Q: The target is an SH3b domain-containing protein from Alphaproteobacteria, and its site mixes exposed strand backbone, hydrophobic side chains and charged loops. How can a 70-residue minibinder cover the greasy parts while satisfying the polar ones?

The target sequence is: MLKSLTTIFTLLLFSSSGLLAQEIGASGNPIPRFVSLKAEKAYMRTGPGRQFPIEWTYKRSGLPLEVVGENGPWRNVRDHEGSTGWMHLRLLSSARTAMIRGGAARLYADPNPTERVTILADEGVIGDILECEANWCELEIAGEHGWIQRGRLWGVYPGEVID

The starting binder is: MNLDKFDLDKIEEAVSKALNKLDIEDPKGELTVVIKLDGKVLAVKIDYKKDKDGFTYEFKIIDVKEIKNK

Structure prediction before any mutation:
Amino acid sequence: MLKSLTTIFTLLLFSSSGLLAQEIGASGNPIPRFVSLKAEKAYMRTGPGRQFPIEWTYKRSGLPLEVVGENGPWRNVRDHEGSTGWMHLRLLSSARTAMIRGGAARLYADPNPTERVTILADEGVIGDILECEANWCELEIAGEHGWIQRGRLWGVYPGEVID
Amino acid sequence: MNLDKFDLDKIEEAVSKALNKLDIEDPKGELTVVIKLDGKVLAVKIDYKKDKDGFTYEFKIIDVKEIKNK
């Protein structure tokens, strides 16, 4: 007699269709996750090894990158433009940064858009993330601080707490 | 950092445009404007006063970084 077996199978199918959920990689870290470019010059390669061709050369320390896979000391990363490739872990830092998107942005003294503007930043500017809570992140840019809504950022997940 | 090579007129124009778009109501204050100009990112600290004649401000370039293509 087939009792509730079909319900379990249906649940598994729906879970796989919405899977952007984190796993724990061989490094012990979540996948996906955001990291930042540590090196001032970094090769992104077509595969996980020095023998694979260089696809891009990155020359922007602090660039936020999303790790979407791991193979030994190599990280499969995605940038803010959707380009993907492999970087050696030595080129990366666990320090969290974010990039302004959606045009120029106002950053505020407190996480409230009626507060005083402390920073006015162009699209593509990168800041260090000091903390994130609710819909807001506090960034440090050039030694100044300001709060911005996370929907204006590449480098953070929805609802992600950073402290 | 080669600050003496910057075109101060371009920086002043970019700052002025940014301040005008901000619709500042406070009669005085300070903020930092971070702009992309001539392949660089400039952080400019602004001390301003707003009166009926417009903005009077002083600015100081506090950081310069190059942007290079990936």

A: Each variant is compared with the parent sequence, meaning the best design so far. All structures and binding outcomes are computed, and none is experimentally tested.

Q: Can you tell me whether L31M damages the interface?

A: No, binding likely holds. Leu31, on the binder's first strand, rests against target Thr118, while methionine only grazes Thr118 and Val117. That packing seems to matter little, and the parent sequence stays.

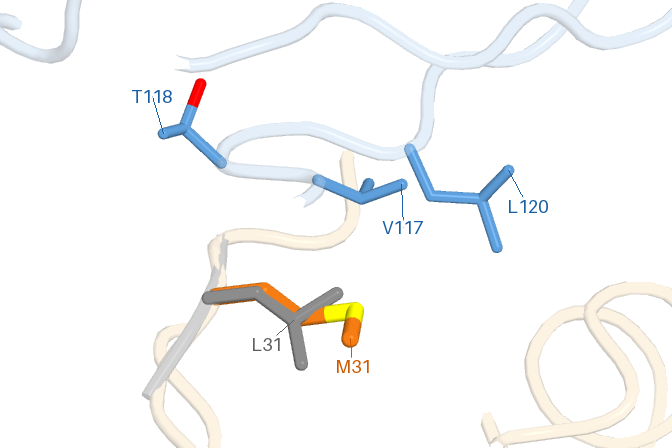
L31M near target Val117, Thr118 and Leu120, with the old side chain gray, the new one orange and target residues blue. The close-ups each come from a single predicted structure, whose polar contacts are dashed; the text counts only contacts that most of the models share.

Q: What verdict would you give A18Y with K36R?

A: Neutral; predicted binding is flat. On the binder's helix, Ala18 skims target Leu120, whereas tyrosine meets Ala104 and hydrogen-bonds to Asp122. Arg36 keeps lysine's bonds to target Asp122 and Glu123 and also touches Gly124. The extra contacts bring no evident gain, and neither change is kept.

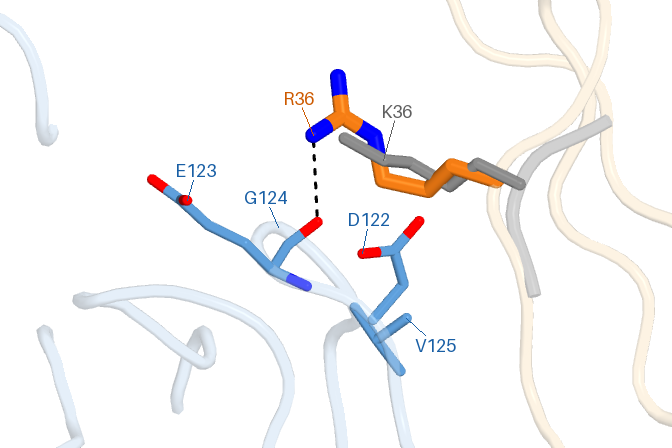
K36R beside target Asp122, Glu123 and Gly124.

Q: Would you expect V34W with I35R to destabilise the complex?

A: Yes, likely severely. Binder Val34 pairs its backbone with target Leu120 and Asp122 and nestles against Ala121, Val125 and Ile141, while binder Ile35 touches Asp122. The variant has no reliable placement. Tryptophan may be too bulky, though arginine could share the blame.

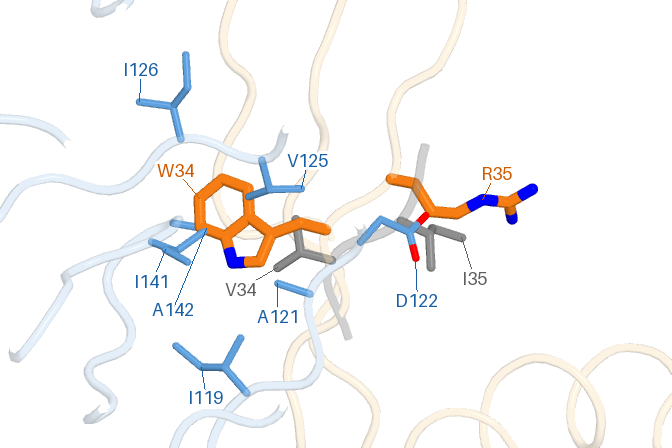
V34W and I35R overlaid on the parent's pose, near target Ala121, Asp122, Val125 and Ile141.

Q: Does I35V with K45R retain, exceed or fall short of the parent's binding?

A: It is predicted to retain it. Valine still touches target Asp122, and arginine, on the second strand, preserves lysine's salt bridge to target Glu144. Both changes conserve the chemistry, and neither is adopted.

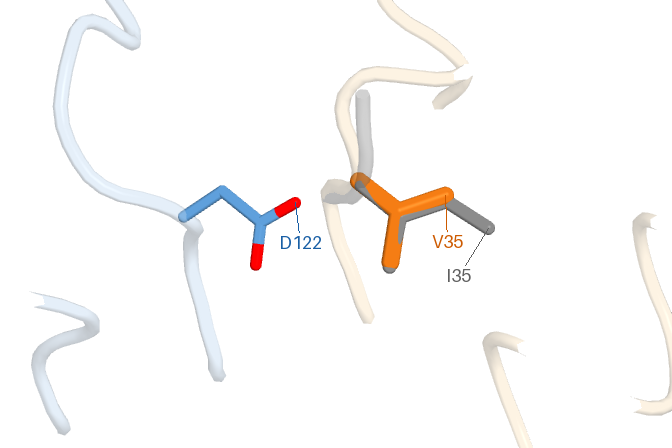
I35V beside target Asp122.

Q: Does V34M make the association less stable?

A: Yes, much less stable in the prediction, with no convincing bound arrangement. This change stands alone, suggesting that the target's Ala121, Val125 and Ile141 patch suits short, branched valine better than a longer hydrophobic chain.

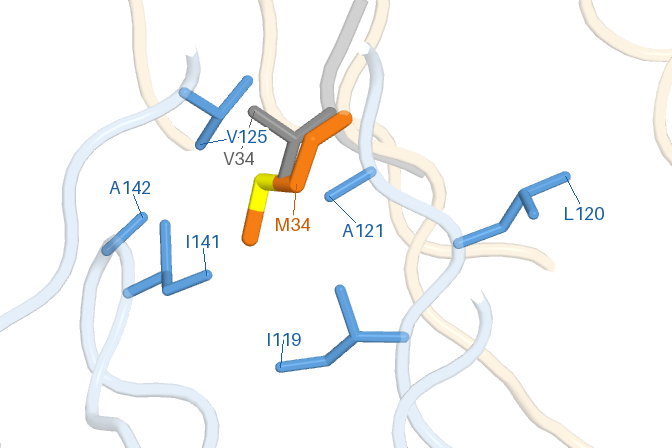
V34M near target Ala121, Val125 and Ile141.

Q: Imagine the parent sequence with only A18N and K21L changed. How would its affinity compare?

A: Predicted affinity is much higher, and both changes carry forward. Asn18 hydrogen-bonds to target Asp122, which alanine's side chain cannot do. Leu21 gives up lysine's backbone bond to target Arg106, but the binder shifts, and its Leu22 takes up that bond and settles against target Ala104 and Ala105. Neither change can be credited alone.

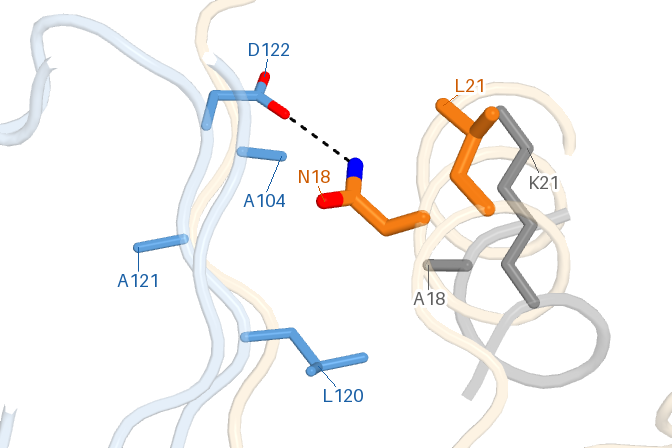
A18N and K21L with target Ala104, Leu120 and Asp122.

Q: Do L22D and N69Q together damage the interface?

A: Yes, binding likely suffers greatly, and no dependable pose emerges. Binder Leu22 lies against target Ala104, Ala105, Arg106 and Leu120, a largely nonpolar surface where burying aspartate is probably costly. Replacing Asn69, which touches target Ser61 from the binder's tail, may also contribute.

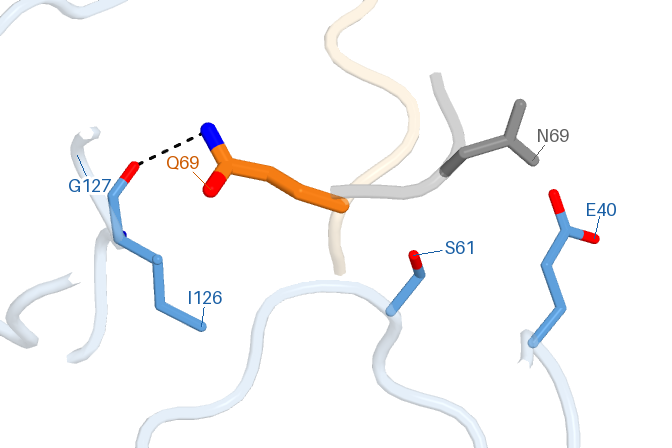
N69Q near target Glu40 and Ser61.

Q: What is your verdict on N18K with L19F?

A: Neutral; modelled binding is level, so the parent sequence stays. Lysine replaces the hydrogen bond to target Asp122 with a salt bridge. Phenylalanine extends leucine's contact with target Leu120 to Ala104 and Ala121. Binder Leu22 loses much of its hold, perhaps cancelling those gains.

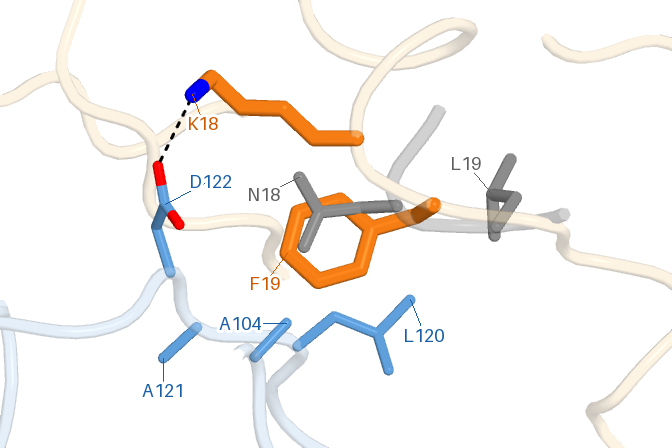
N18K and L19F near target Ala104, Leu120 and Asp122.

Q: Would you expect K65Q to destabilise the complex?

A: No, the complex is likely stabilised, and the change is kept. Lysine and glutamine at this third-strand position both merely brush target Ala142, so the contacts do not explain the gain.

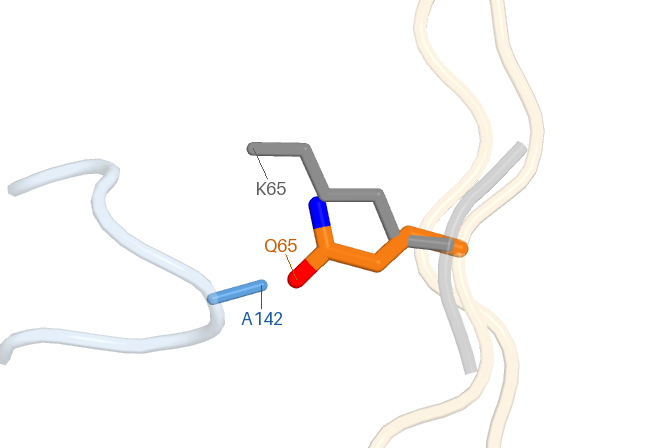
K65Q beside target Ala142.

Q: Does N18K alone match, exceed or fall short of the parent?

A: Its predicted binding falls short. Lysine trades the hydrogen bond for a salt bridge to target Asp122 and touches Leu120, but the pose moves. Binder Leu19 leaves target Leu120, and binder Leu22 leaves Ala104 and Ala105. Phe19 may have compensated in the earlier pairing.

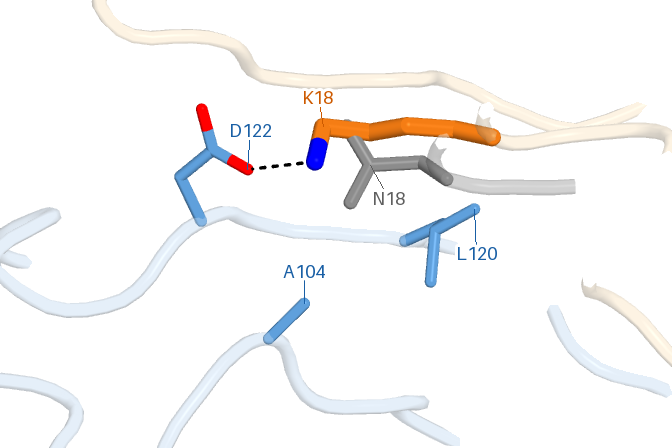
N18K near target Ala104, Leu120 and Asp122.

Q: Does T32H make the association less stable?

A: Yes, it is computed to be far less stable. Histidine keeps threonine's backbone pairing with target Thr118 and Leu120 and its contact with Glu144, and adds Ile119. However, the binder shifts and its Leu19 and Leu22 lose packing, so accommodating the ring may dislodge the helix.

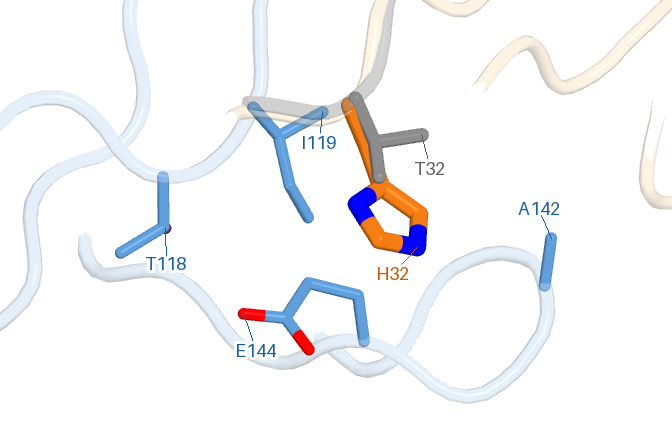
T32H near target Thr118, Ile119 and Glu144.

Q: Suppose the only change is I35V. How does affinity compare?

A: Expected affinity is roughly unchanged. Either side chain makes only glancing contact with target Asp122, so the extra methyl group seems dispensable. Ile35 stays.

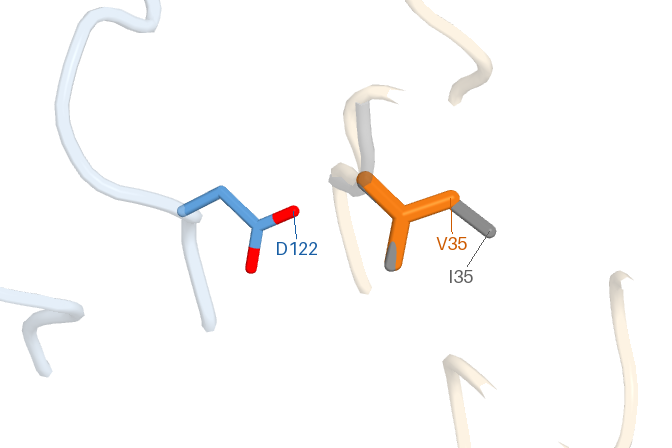
I35V next to target Asp122.

Q: Can you tell whether K45R with Q65Y harms the interface?

A: Yes, binding likely suffers. Arg45 maintains the bridge to target Glu144, and tyrosine goes beyond glutamine's light touch to pack against target Ala142 and bond to its backbone. Yet binder Asn69 loses its bonds to target Glu40 and Ser61. Since K45R appears tolerated earlier, tyrosine is the likelier cause.

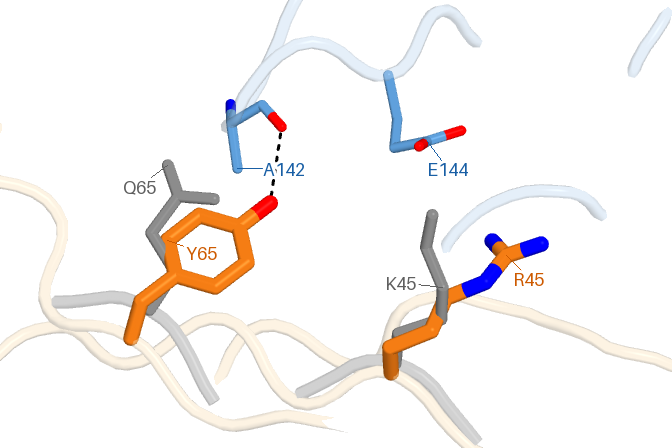
K45R and Q65Y with target Ala142 and Glu144.

Q: How would you judge L31K with K70R?

A: Strongly unfavourable; predicted binding drops. Lys31 keeps leucine's contact with target Leu120 and bonds to the Val117 backbone, while Arg70 reproduces lysine's contacts with target Arg60, Ile126 and Asp128. Binder Leu22 loses packing, possibly because a charge at position 31 disturbs the hydrophobic cluster.

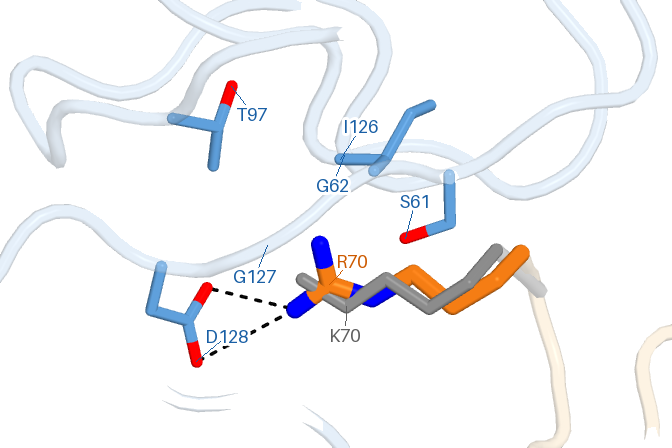
K70R near target Ser61, Ile126 and Asp128.

Q: Should D23Q with K70R destabilise the complex?

A: No, it is likely stabilised, and both changes join the parent sequence. Gln23, in a binder loop, keeps aspartate's backbone bond to target Arg106. Arg70 retains lysine's contacts and here also bonds to the backbone of target Ser61 and touches Gly62. That may secure the tail, but neither change is isolated.

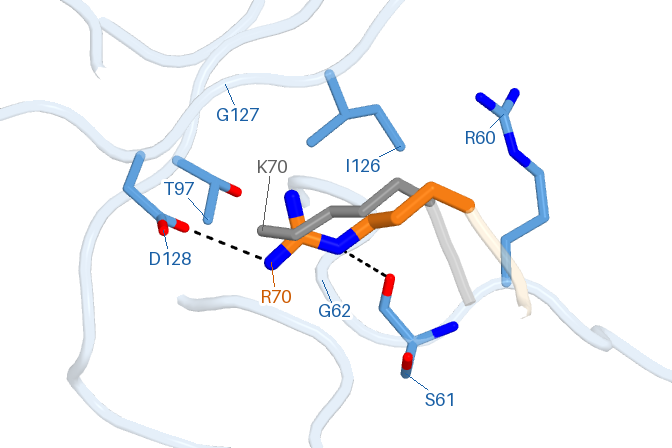
K70R among target Arg60, Ser61, Gly62, Ile126 and Asp128.

Q: Does E12K with E58D retain, exceed or fall short of the parent's binding?

A: It is predicted to fall far short. Neither position, on the helix and third strand respectively, contacts the target steadily before or after. Binder Gln23, Ile67 and Asn69 lose contacts, but nothing local explains why.

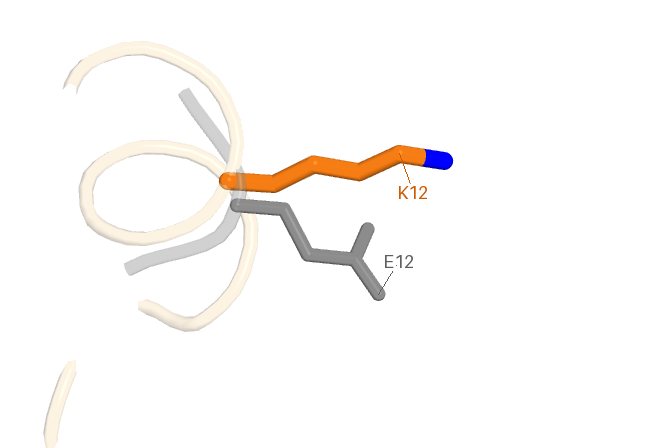
E12K, with no target residue close enough to be drawn.

Q: Do L31K and V33I make the association less stable?

A: Yes, modelled stability falls sharply. Ile33 touches target Leu120 as valine does, but Lys31 leaves Leu120 for Val117 and Thr118 and approaches the target's positive Arg116. Binder Thr32 loses some strand pairing, and Lys45 its salt bridge. Both variants containing Lys31 fare badly, implicating the charge without isolating it.

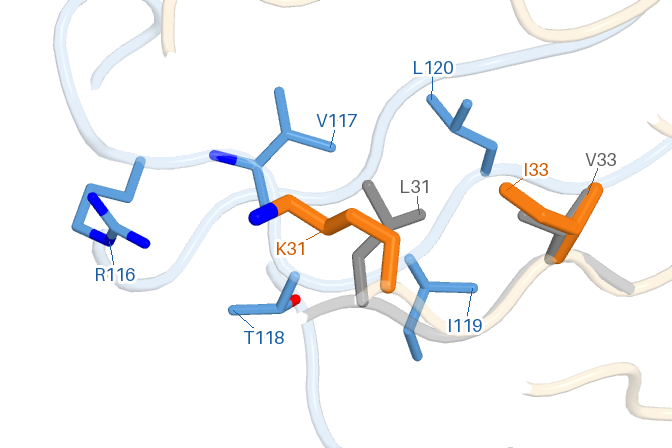
L31K and V33I near target Arg116, Val117, Thr118 and Leu120.

Q: Which design is best overall?

A: The one carrying A18N, K21L, D23Q, K65Q and K70R. It is predicted to bind far better than the start, with a confidently modelled interface.

Its sequence is: MNLDKFDLDKIEEAVSKNLNLLQIEDPKGELTVVIKLDGKVLAVKIDYKKDKDGFTYEFKIIDVQEIKNR

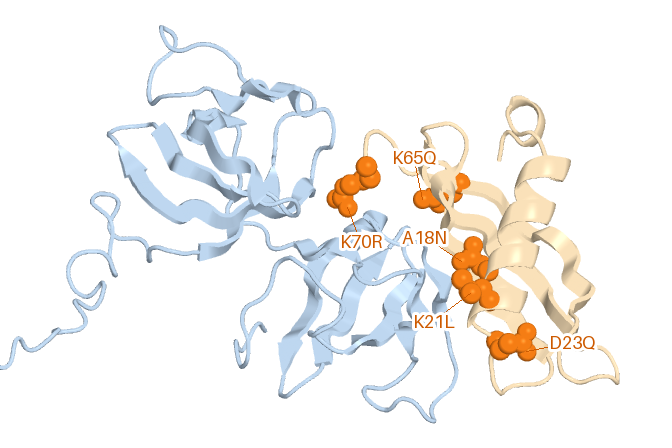
The final complex, with the target pale blue, the binder pale orange and side chains that differ from the start as orange spheres.

Q: What does this target want from a binder?

A: The predictions favor a strand paired with target Thr118, Leu120 and Asp122, with compact, branched residues at binder positions 32 and 34. They favor hydrophobic side chains around target Leu120, supplied by binder Leu19, Leu22, Ile24, Leu31 and Val33.

Polar partners surround that core: neutral Asn18 for target Asp122, a positive residue at 45 for target Glu144, Asn69 for target Glu40 and Ser61, and Arg70 for target Asp128. Glutamine is preferred at 65, for unclear reasons.

The predictions discourage larger side chains at 32 or 34 and, less certainly, charges at 22 or 31. A new local contact seems not worth having if it loosens the helix or the tail.